# Reading a minibinder's interface with a DinB-like domain-containing protein

We begin with a 91-residue minibinder that lays its second helix across a DinB-like domain-containing protein, touching both a helical surface and a neighboring loop. Every structure and outcome we discuss is a prediction, and none rests on a binding measurement.

Here is the target: MSENKRISSLYQSIYNGNPWLEVNLANTLKDVNADQAYKKINPNLNTIWEIVNHLIQWRRNILRRVQGEVITTPDHNYFVPIIDPSEAAWEQSLQSLDKSQELWNSFLENFDDADLDKIYANNNHTYYEHIHGIIQHDVYHLGQIVILKKMLKTV

And here is the starting binder: GLSGAEEAATEEAIEDGIEAAANYLENLKAQGLPPDQAPEITVELLAQLIFTLAFARGVELDDENMEEIEEELEDYVADYEEFLEELAAQQ

This is the structural model for those sequences.
Amino acid sequence: MSENKRISSLYQSIYNGNPWLEVNLANTLKDVNADQAYKKINPNLNTIWEIVNHLIQWRRNILRRVQGEVITTPDHNYFVPIIDPSEAAWEQSLQSLDKSQELWNSFLENFDDADLDKIYANNNHTYYEHIHGIIQHDVYHLGQIVILKKMLKTV
Amino acid sequence: GLSGAEEAATEEAIEDGIEAAANYLENLKAQGLPPDQAPEITVELLAQLIFTLAFARGVELDDENMEEIEEELEDYVADYEEFLEELAAQQ
Repeated sequence: MSENKRISSLYQSIYNGNPWLEVNLANTLKDVNADQAYKKINPNLNTIWEIVNHLIQWRRNILRRVQGEVITTPDHNYFVPIIDPSEAAWEQSLQSLDKSQELWNSFLENFDDADLDKIYANNNHTYYEHIHGIIQHDVYHLGQIVILKKMLKTV
Repeated sequence: GLSGAEEAATEEAIEDGIEAAANYLENLKAQGLPPDQAPEITVELLAQLIFTLAFARGVELDDENMEEIEEELEDYVADYEEFLEELAAQQ
């Protein structure tokens, strides 16, 4: 199995499959409504919604980097305030997350494994480190979302 | 090359986004937070807010759109900073 297919399989499994850690992102978010996603449990913690937007934007950022764009990390790290807390807006955010996964699946399907060793100009990390790093980033924030969901049950 | 429908959707997303950013700043002022507790607002933050709102609606703003948005936001951010300076001077 080619490396691009191994990466794609792991990425998809963390998103909506049956990964080794037995928790996936889509299923975790399935029963979260806009009020829960918007709820600021603690001023020092991001909301579920802020984390979802952060995931969407980082998935987009890395996809552009591994297609040759030079993009920096913004000072706010893609954590922007939620100003429309409606259920419709939450649904749009979830649809955007789904679309980001479809774009990554399409990219990885056509990705040439020879390009994995390319160095990204801005930070000297390989394309492999960026691509695999999105899986790590998803898992990191999946853990945060699971904890926030548990905290919402006790608040 | 955007189609006519895509151009209309882009213009609407920009107009809605700028209005949303302006309303957000007015809501922050209305909260009456002490200046040392008020959020730091930058043009970059508000521009990303607008991008995020547009992106959630299926509109991806390009670099040219974002540059124009940032230029327009300068006055909104300057107004917010002046408000905080005036509030701080009253303490």

On the loop side, binder residues E44, L45, Q48 and L49 line the target's stretch from P74 to I83, while Y24, from the first helix, rests on target P81 and I83. On the helical side, binder F51 meets target Q57 and R60, T52 meets N53, and F55 meets I56, R60 and S96. Just past the second helix, binder E60 forms a salt bridge with target R60.

We compare each variant with the best design so far, which we call the parent sequence.

## 1. F55Y

F55Y is predicted to boost binding. The tyrosine lies against target I56, R60 and S96, just as the phenylalanine does. It keeps the aromatic ring and adds a hydroxyl, which may suit this partly polar patch, although no new contact accounts for the gain. Y55 becomes part of the parent sequence.

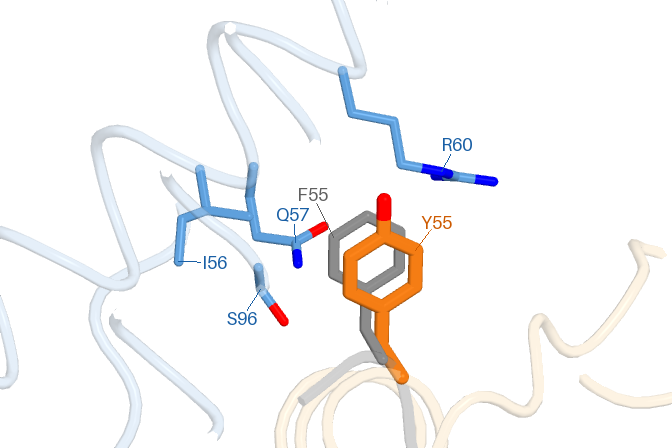
F55Y is shown with the old side chain in gray, the new one in orange, and target I56, Q57, R60 and S96 in blue. Here and below, any dashes link polar atoms that lie close in one sampled model; the description keeps to bonds found in a majority of the models.

## 2. Q48S

The calculation disfavors Q48S. Glutamine stretches from the second helix across target H76, Y78 and V80, whereas serine reaches only H76, to which it makes a hydrogen bond. Elsewhere, binder L45 picks up target P81, and binder E60 stops packing against target R60. The new hydrogen bond apparently cannot repay the lost coverage of the loop, so we keep Q48.

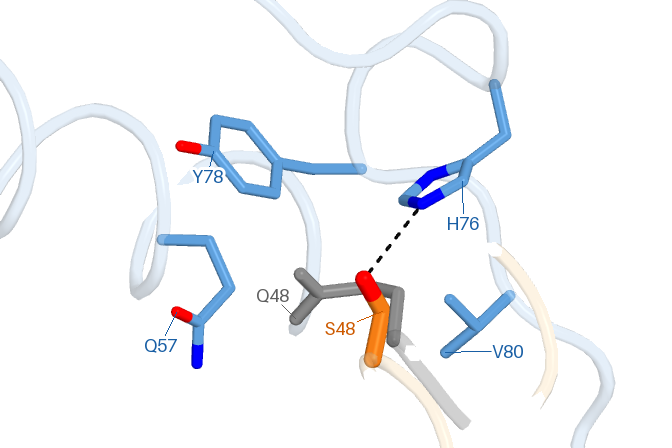
Q48S appears beside target Q57, H76, Y78 and V80.

## 3. E60R

E60R is predicted to diminish binding greatly. The glutamate in this binder loop pairs with target R60, and the substitution replaces that attraction with two positive charges. Repulsion is a likely explanation, but the variant has no reliably modelled placement on the target, so we cannot inspect its contacts. E60 stays.

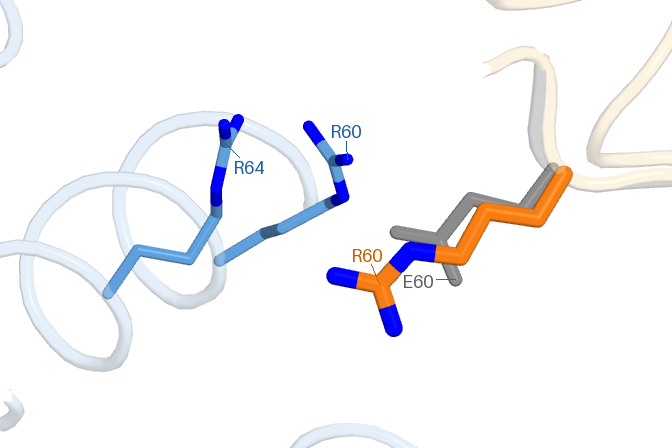
The E60R variant is laid onto the parent's pose, near target R60 and R64.

## 4. Q48E

With Q48E, predicted binding is essentially unchanged. Glutamate is nearly the same size and shape as glutamine, and it covers the same target residues, H76, Y78 and V80. Taken with the serine result, this suggests that reach matters more here than charge. The parent sequence retains Q48.

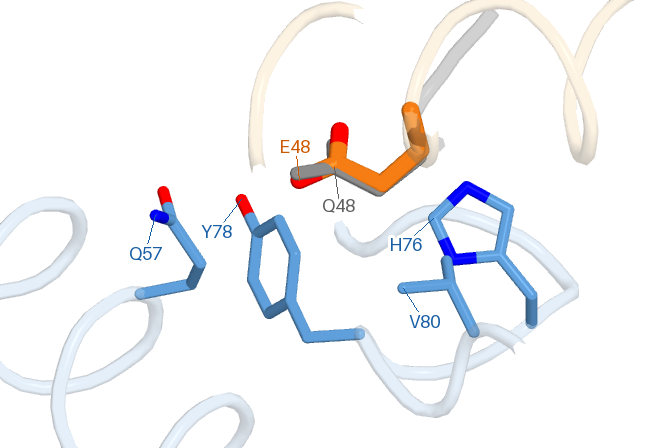
Q48E is shown with target Q57, H76, Y78 and V80.

## 5. L45F

L45F is strongly disfavored by the calculation. In the parent, this second-helix leucine sits against target H76 and V80; with phenylalanine, no trustworthy bound arrangement emerges. The larger, rigid ring may be too bulky to fit against the target loop, though we have no contacts to confirm that. We keep the leucine.

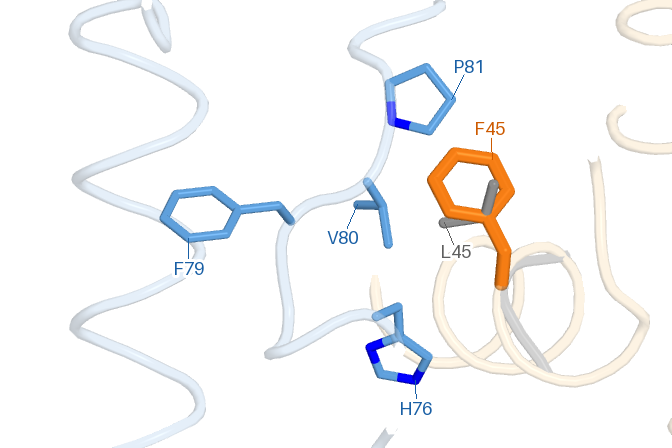
The L45F variant is superimposed on the parent's pose beside target H76, F79, V80 and P81.

## 6. Q48G

For Q48G, the prediction is sharply diminished binding. Glycine removes the side chain that spans target H76, Y78 and V80, and the binder's position becomes uncertain. Glycine also tends to destabilize helices, so the cost may come both from lost contact and from a looser second helix. Q48 remains in place.

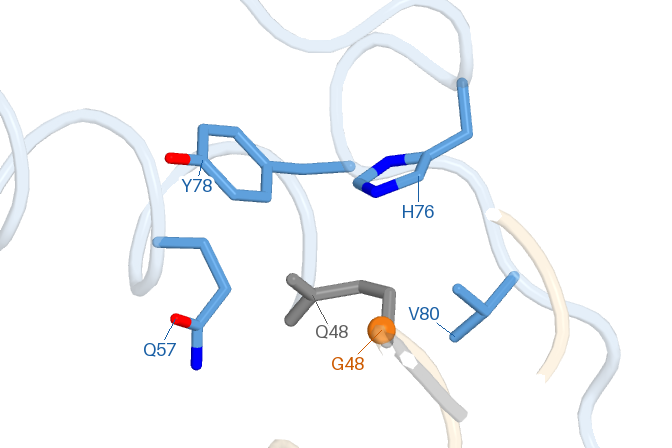
The Q48G variant is overlaid on the parent's pose with target Q57, H76, Y78 and V80.

## 7. A20K

A20K is predicted to boost binding greatly. From the binder's first helix, alanine only grazes target I83, while lysine lies against both I83 and D84. Binder E60 meanwhile loses its packing on target R60.

Why might lysine suit this spot? Its long hydrocarbon stem can cover an isoleucine, and its positive tip complements a nearby aspartate, although no salt bridge appears in this model. We carry K20 forward alongside Y55.

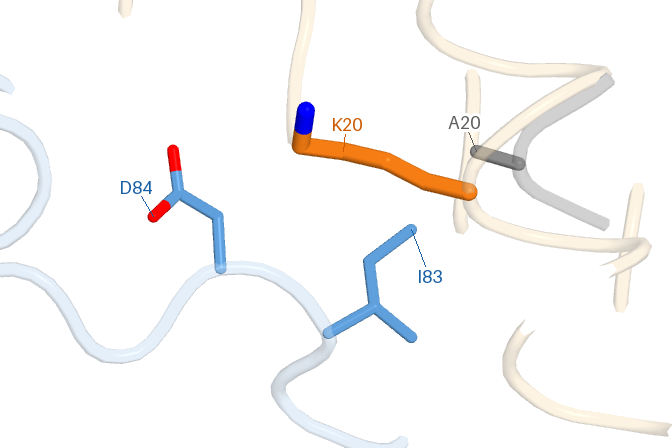
A20K is shown next to target I83 and D84.

## 8. A56N

The calculation favors A56N. Near the end of the second helix, alanine touches target Q92. Asparagine keeps that contact, settles against target S93 and S96, and forms hydrogen bonds to N53, S93 and S96. Its amide can both donate and accept hydrogen bonds, a plausible match for this polar patch that seems to outweigh binder T52 losing touch with target V80. N56 joins the parent sequence.

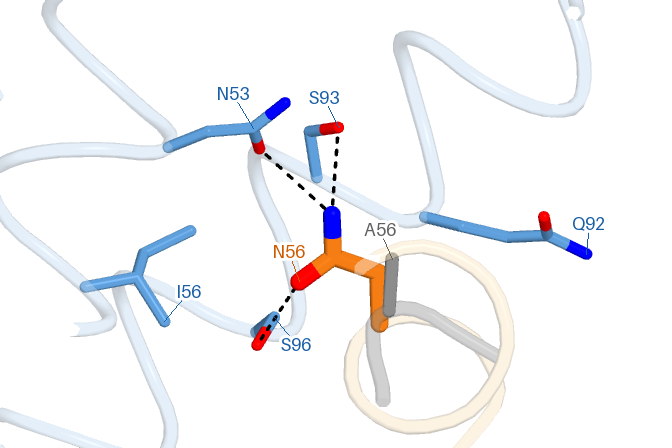
A56N appears among target N53, I56, Q92, S93 and S96.

## 9. F51E

F51E is predicted to diminish binding. The phenylalanine on the second helix rests against target Q57 and R60, and glutamate trades that packing for a salt bridge with R60. Notice that a charged neighbor need not call for the opposite charge: arginine and glutamine also offer flat surfaces to a ring, and that contact appears to be worth more here. We retain F51.

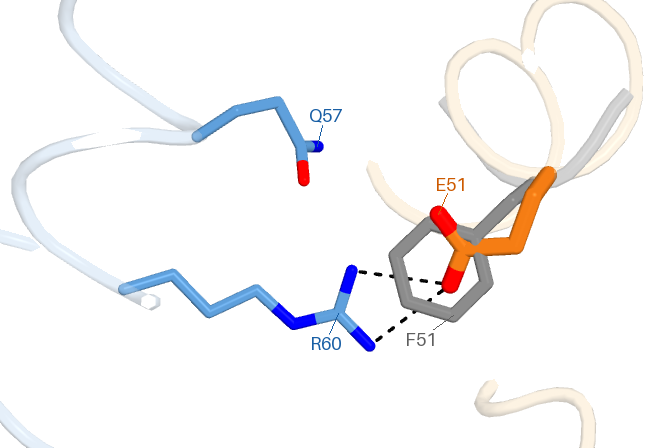
F51E is drawn with target Q57 and R60.

## 10. Y55D

Y55D is disfavored by the calculation. Tyrosine covers target I56 and R60, whereas aspartate gives up both and makes a hydrogen bond to target Q57. As at binder position 51, a polar interaction seems a poor exchange for a broad aromatic surface. Y55 stays.

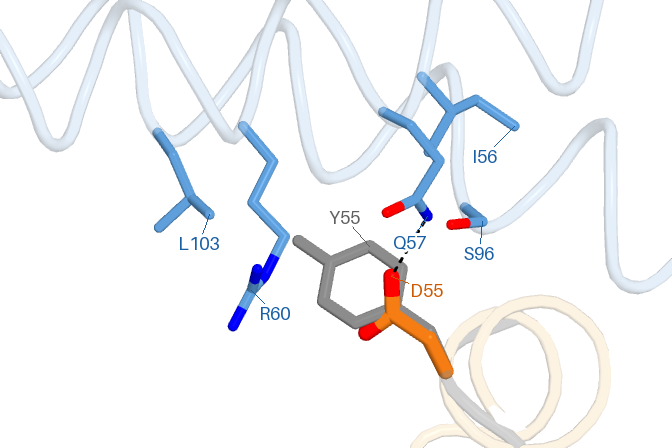
Y55D is shown near target I56, Q57, R60, S96 and L103.

## 11. R57K

R57K leaves predicted binding about where it is. Arginine, at the end of the second helix, forms a salt bridge with target D84; lysine loses it and merely brushes target Q92. That bridge may therefore contribute little, as is common for ion pairs exposed to water. The parent sequence keeps R57.

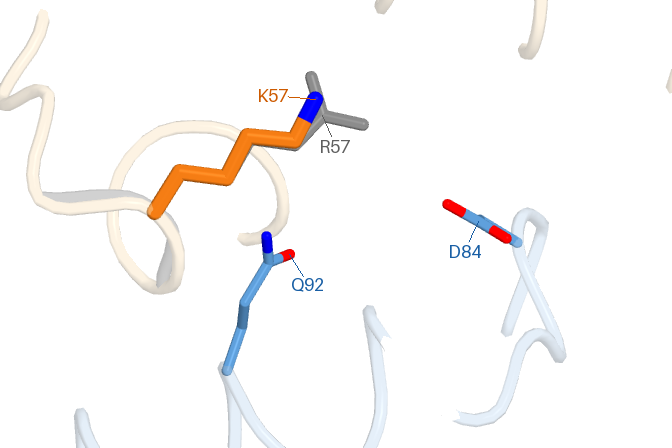
R57K appears with target D84 and Q92.

## 12. L84F

The calculation strongly disfavors L84F. This position is in the binder's third helix, and neither side chain makes lasting contact with the target, so the interface contacts do not explain the result. One possibility is that the larger ring disturbs how the binder's own helices fit together. We keep L84.

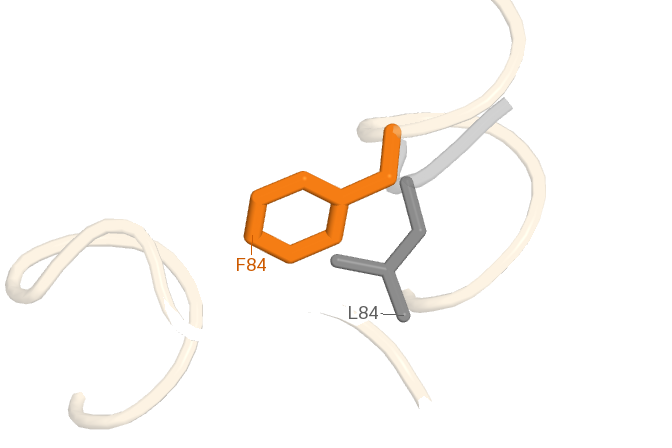
L84F is shown with the parent binder laid onto the variant's pose and no target residue close enough to draw.

## 13. L53F

L53F is neither favored nor disfavored by the calculation. Leucine, on the second helix, lightly touches target I83 and D84, and phenylalanine packs more fully against both. At the same time, binder R57 loses its salt bridge with target D84. The changes may cancel, or both may be minor. L53 is retained.

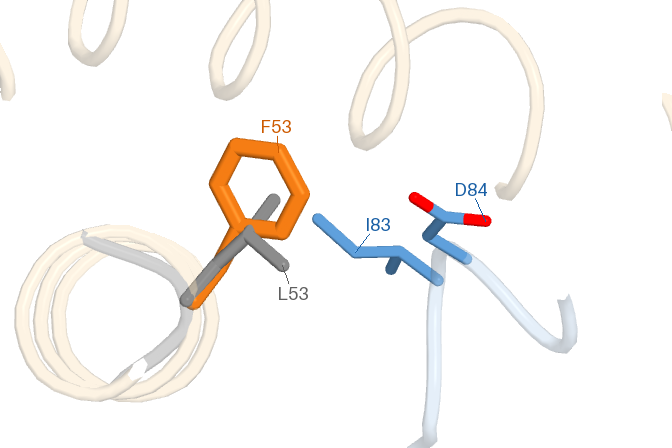
L53F is drawn beside target I83 and D84.

## 14. L49A

L49A is predicted to boost binding. Despite its smaller size, alanine touches the same target residues as leucine: V80, P81 and I83. The other change brings binder D16 near target D84, a like-charge pairing that would hardly help. The contacts thus offer no clear explanation, but perhaps a small, helix-friendly residue lets the second helix sit more comfortably against the loop. A49 enters the parent sequence.

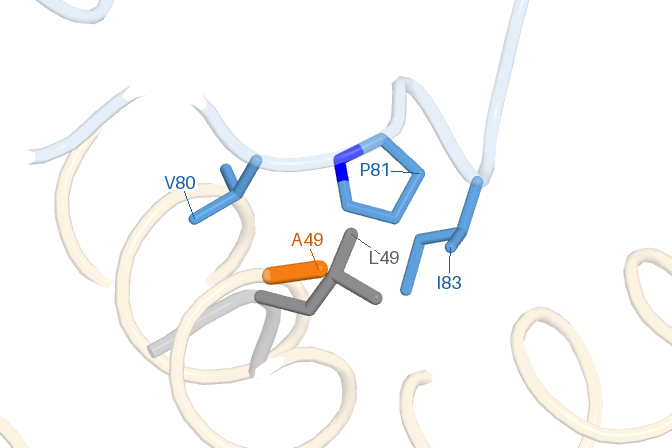
L49A is shown against target V80, P81 and I83.

## 15. L45E

L45E makes no appreciable difference to predicted binding. Leucine lies against target H76, V80 and P81, while glutamate only skims them, and binder D16 is no longer close to target D84. Either the leucine's packing matters little, or reduced repulsion offsets its loss. We stay with L45.

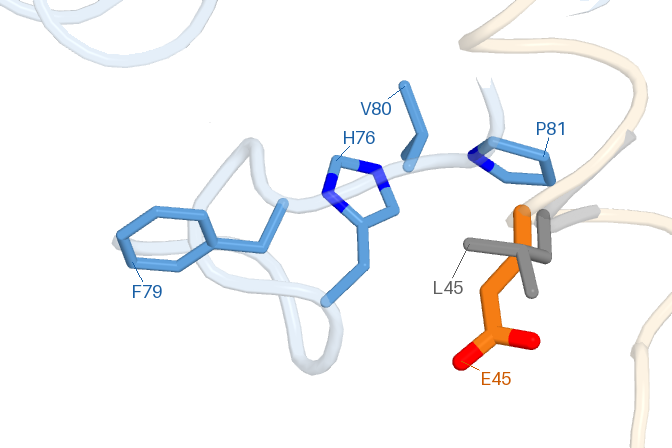
L45E appears beside target H76, F79, V80 and P81.

## 16. R57E

Predicted binding holds steady with R57E. Glutamate keeps the contact with target Q92 but loses arginine's salt bridge to target D84. Binder K20 now forms a bridge to D84 instead, and binder D16 is no longer near that aspartate. This exchange may soften the charge reversal, and together with R57K it suggests that the arginine is dispensable. The parent sequence is unchanged.

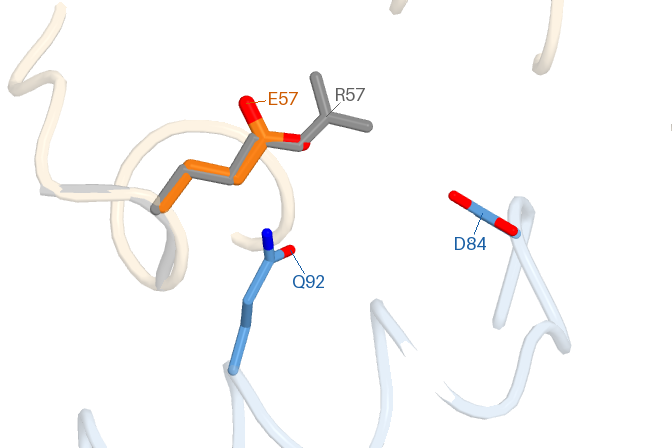
R57E is shown with target D84 and Q92.

## 17. L45S

The calculation puts L45S about level with the parent sequence. Serine keeps leucine's contact with target H76 but gives up V80 and P81, and binder D16 again ceases to be near target D84. Since serine and glutamate are tolerated and phenylalanine, in an earlier parent, is not, this position seems more sensitive to bulk than to lost hydrophobic contact. L45 stays.

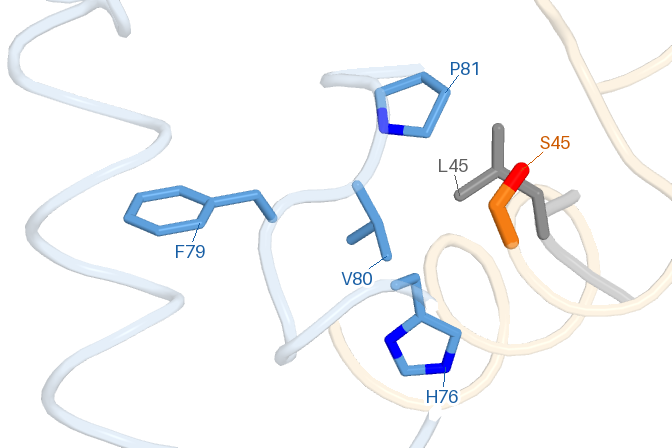
L45S is drawn near target H76, F79, V80 and P81.

## What this target wants from a binder

The best design in the series carries A20K/L49A/F55Y/A56N. The calculation strongly favors it over the starting design, and its interface is predicted with confidence.

Here is its sequence: GLSGAEEAATEEAIEDGIEKAANYLENLKAQGLPPDQAPEITVELLAQAIFTLAYNRGVELDDENMEEIEEELEDYVADYEEFLEELAAQQ

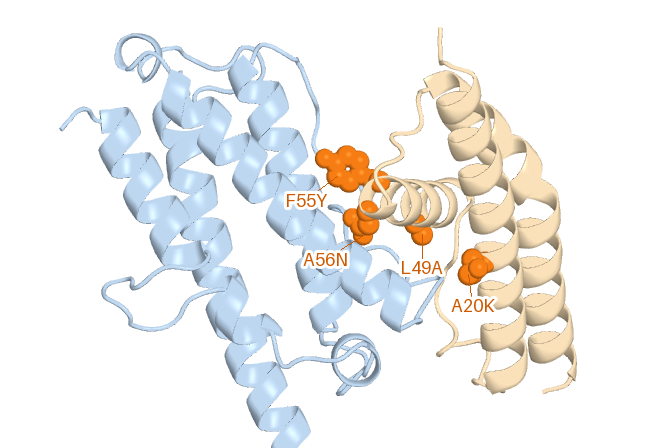
The final complex shows the target in pale blue and the binder in pale orange, with the A20K/L49A/F55Y/A56N side chains as orange spheres.

Against the target's helices, the predictions favor aromatic rings at binder positions 51 and 55, covering target I56, Q57 and R60, with tyrosine preferred at 55. They also favor an acidic residue at binder position 60 to pair with target R60, and asparagine at 56 to hydrogen-bond with target N53, S93 and S96.

Along the target's loop, the predicted preferences largely concern size. Binder position 48 does best with the reach of glutamine or glutamate, position 49 with a small alanine, and position 20 with a long, positive lysine beside target I83 and D84. Binder positions 45, 53 and 57 allow some latitude.

Finally, the predictions argue against a bulky ring at binder position 45, a short or absent side chain at 48, acids in place of the rings at 51 and 55, and a positive charge at 60. They also prefer leucine to phenylalanine at binder position 84, a reminder that a residue can matter without touching the target.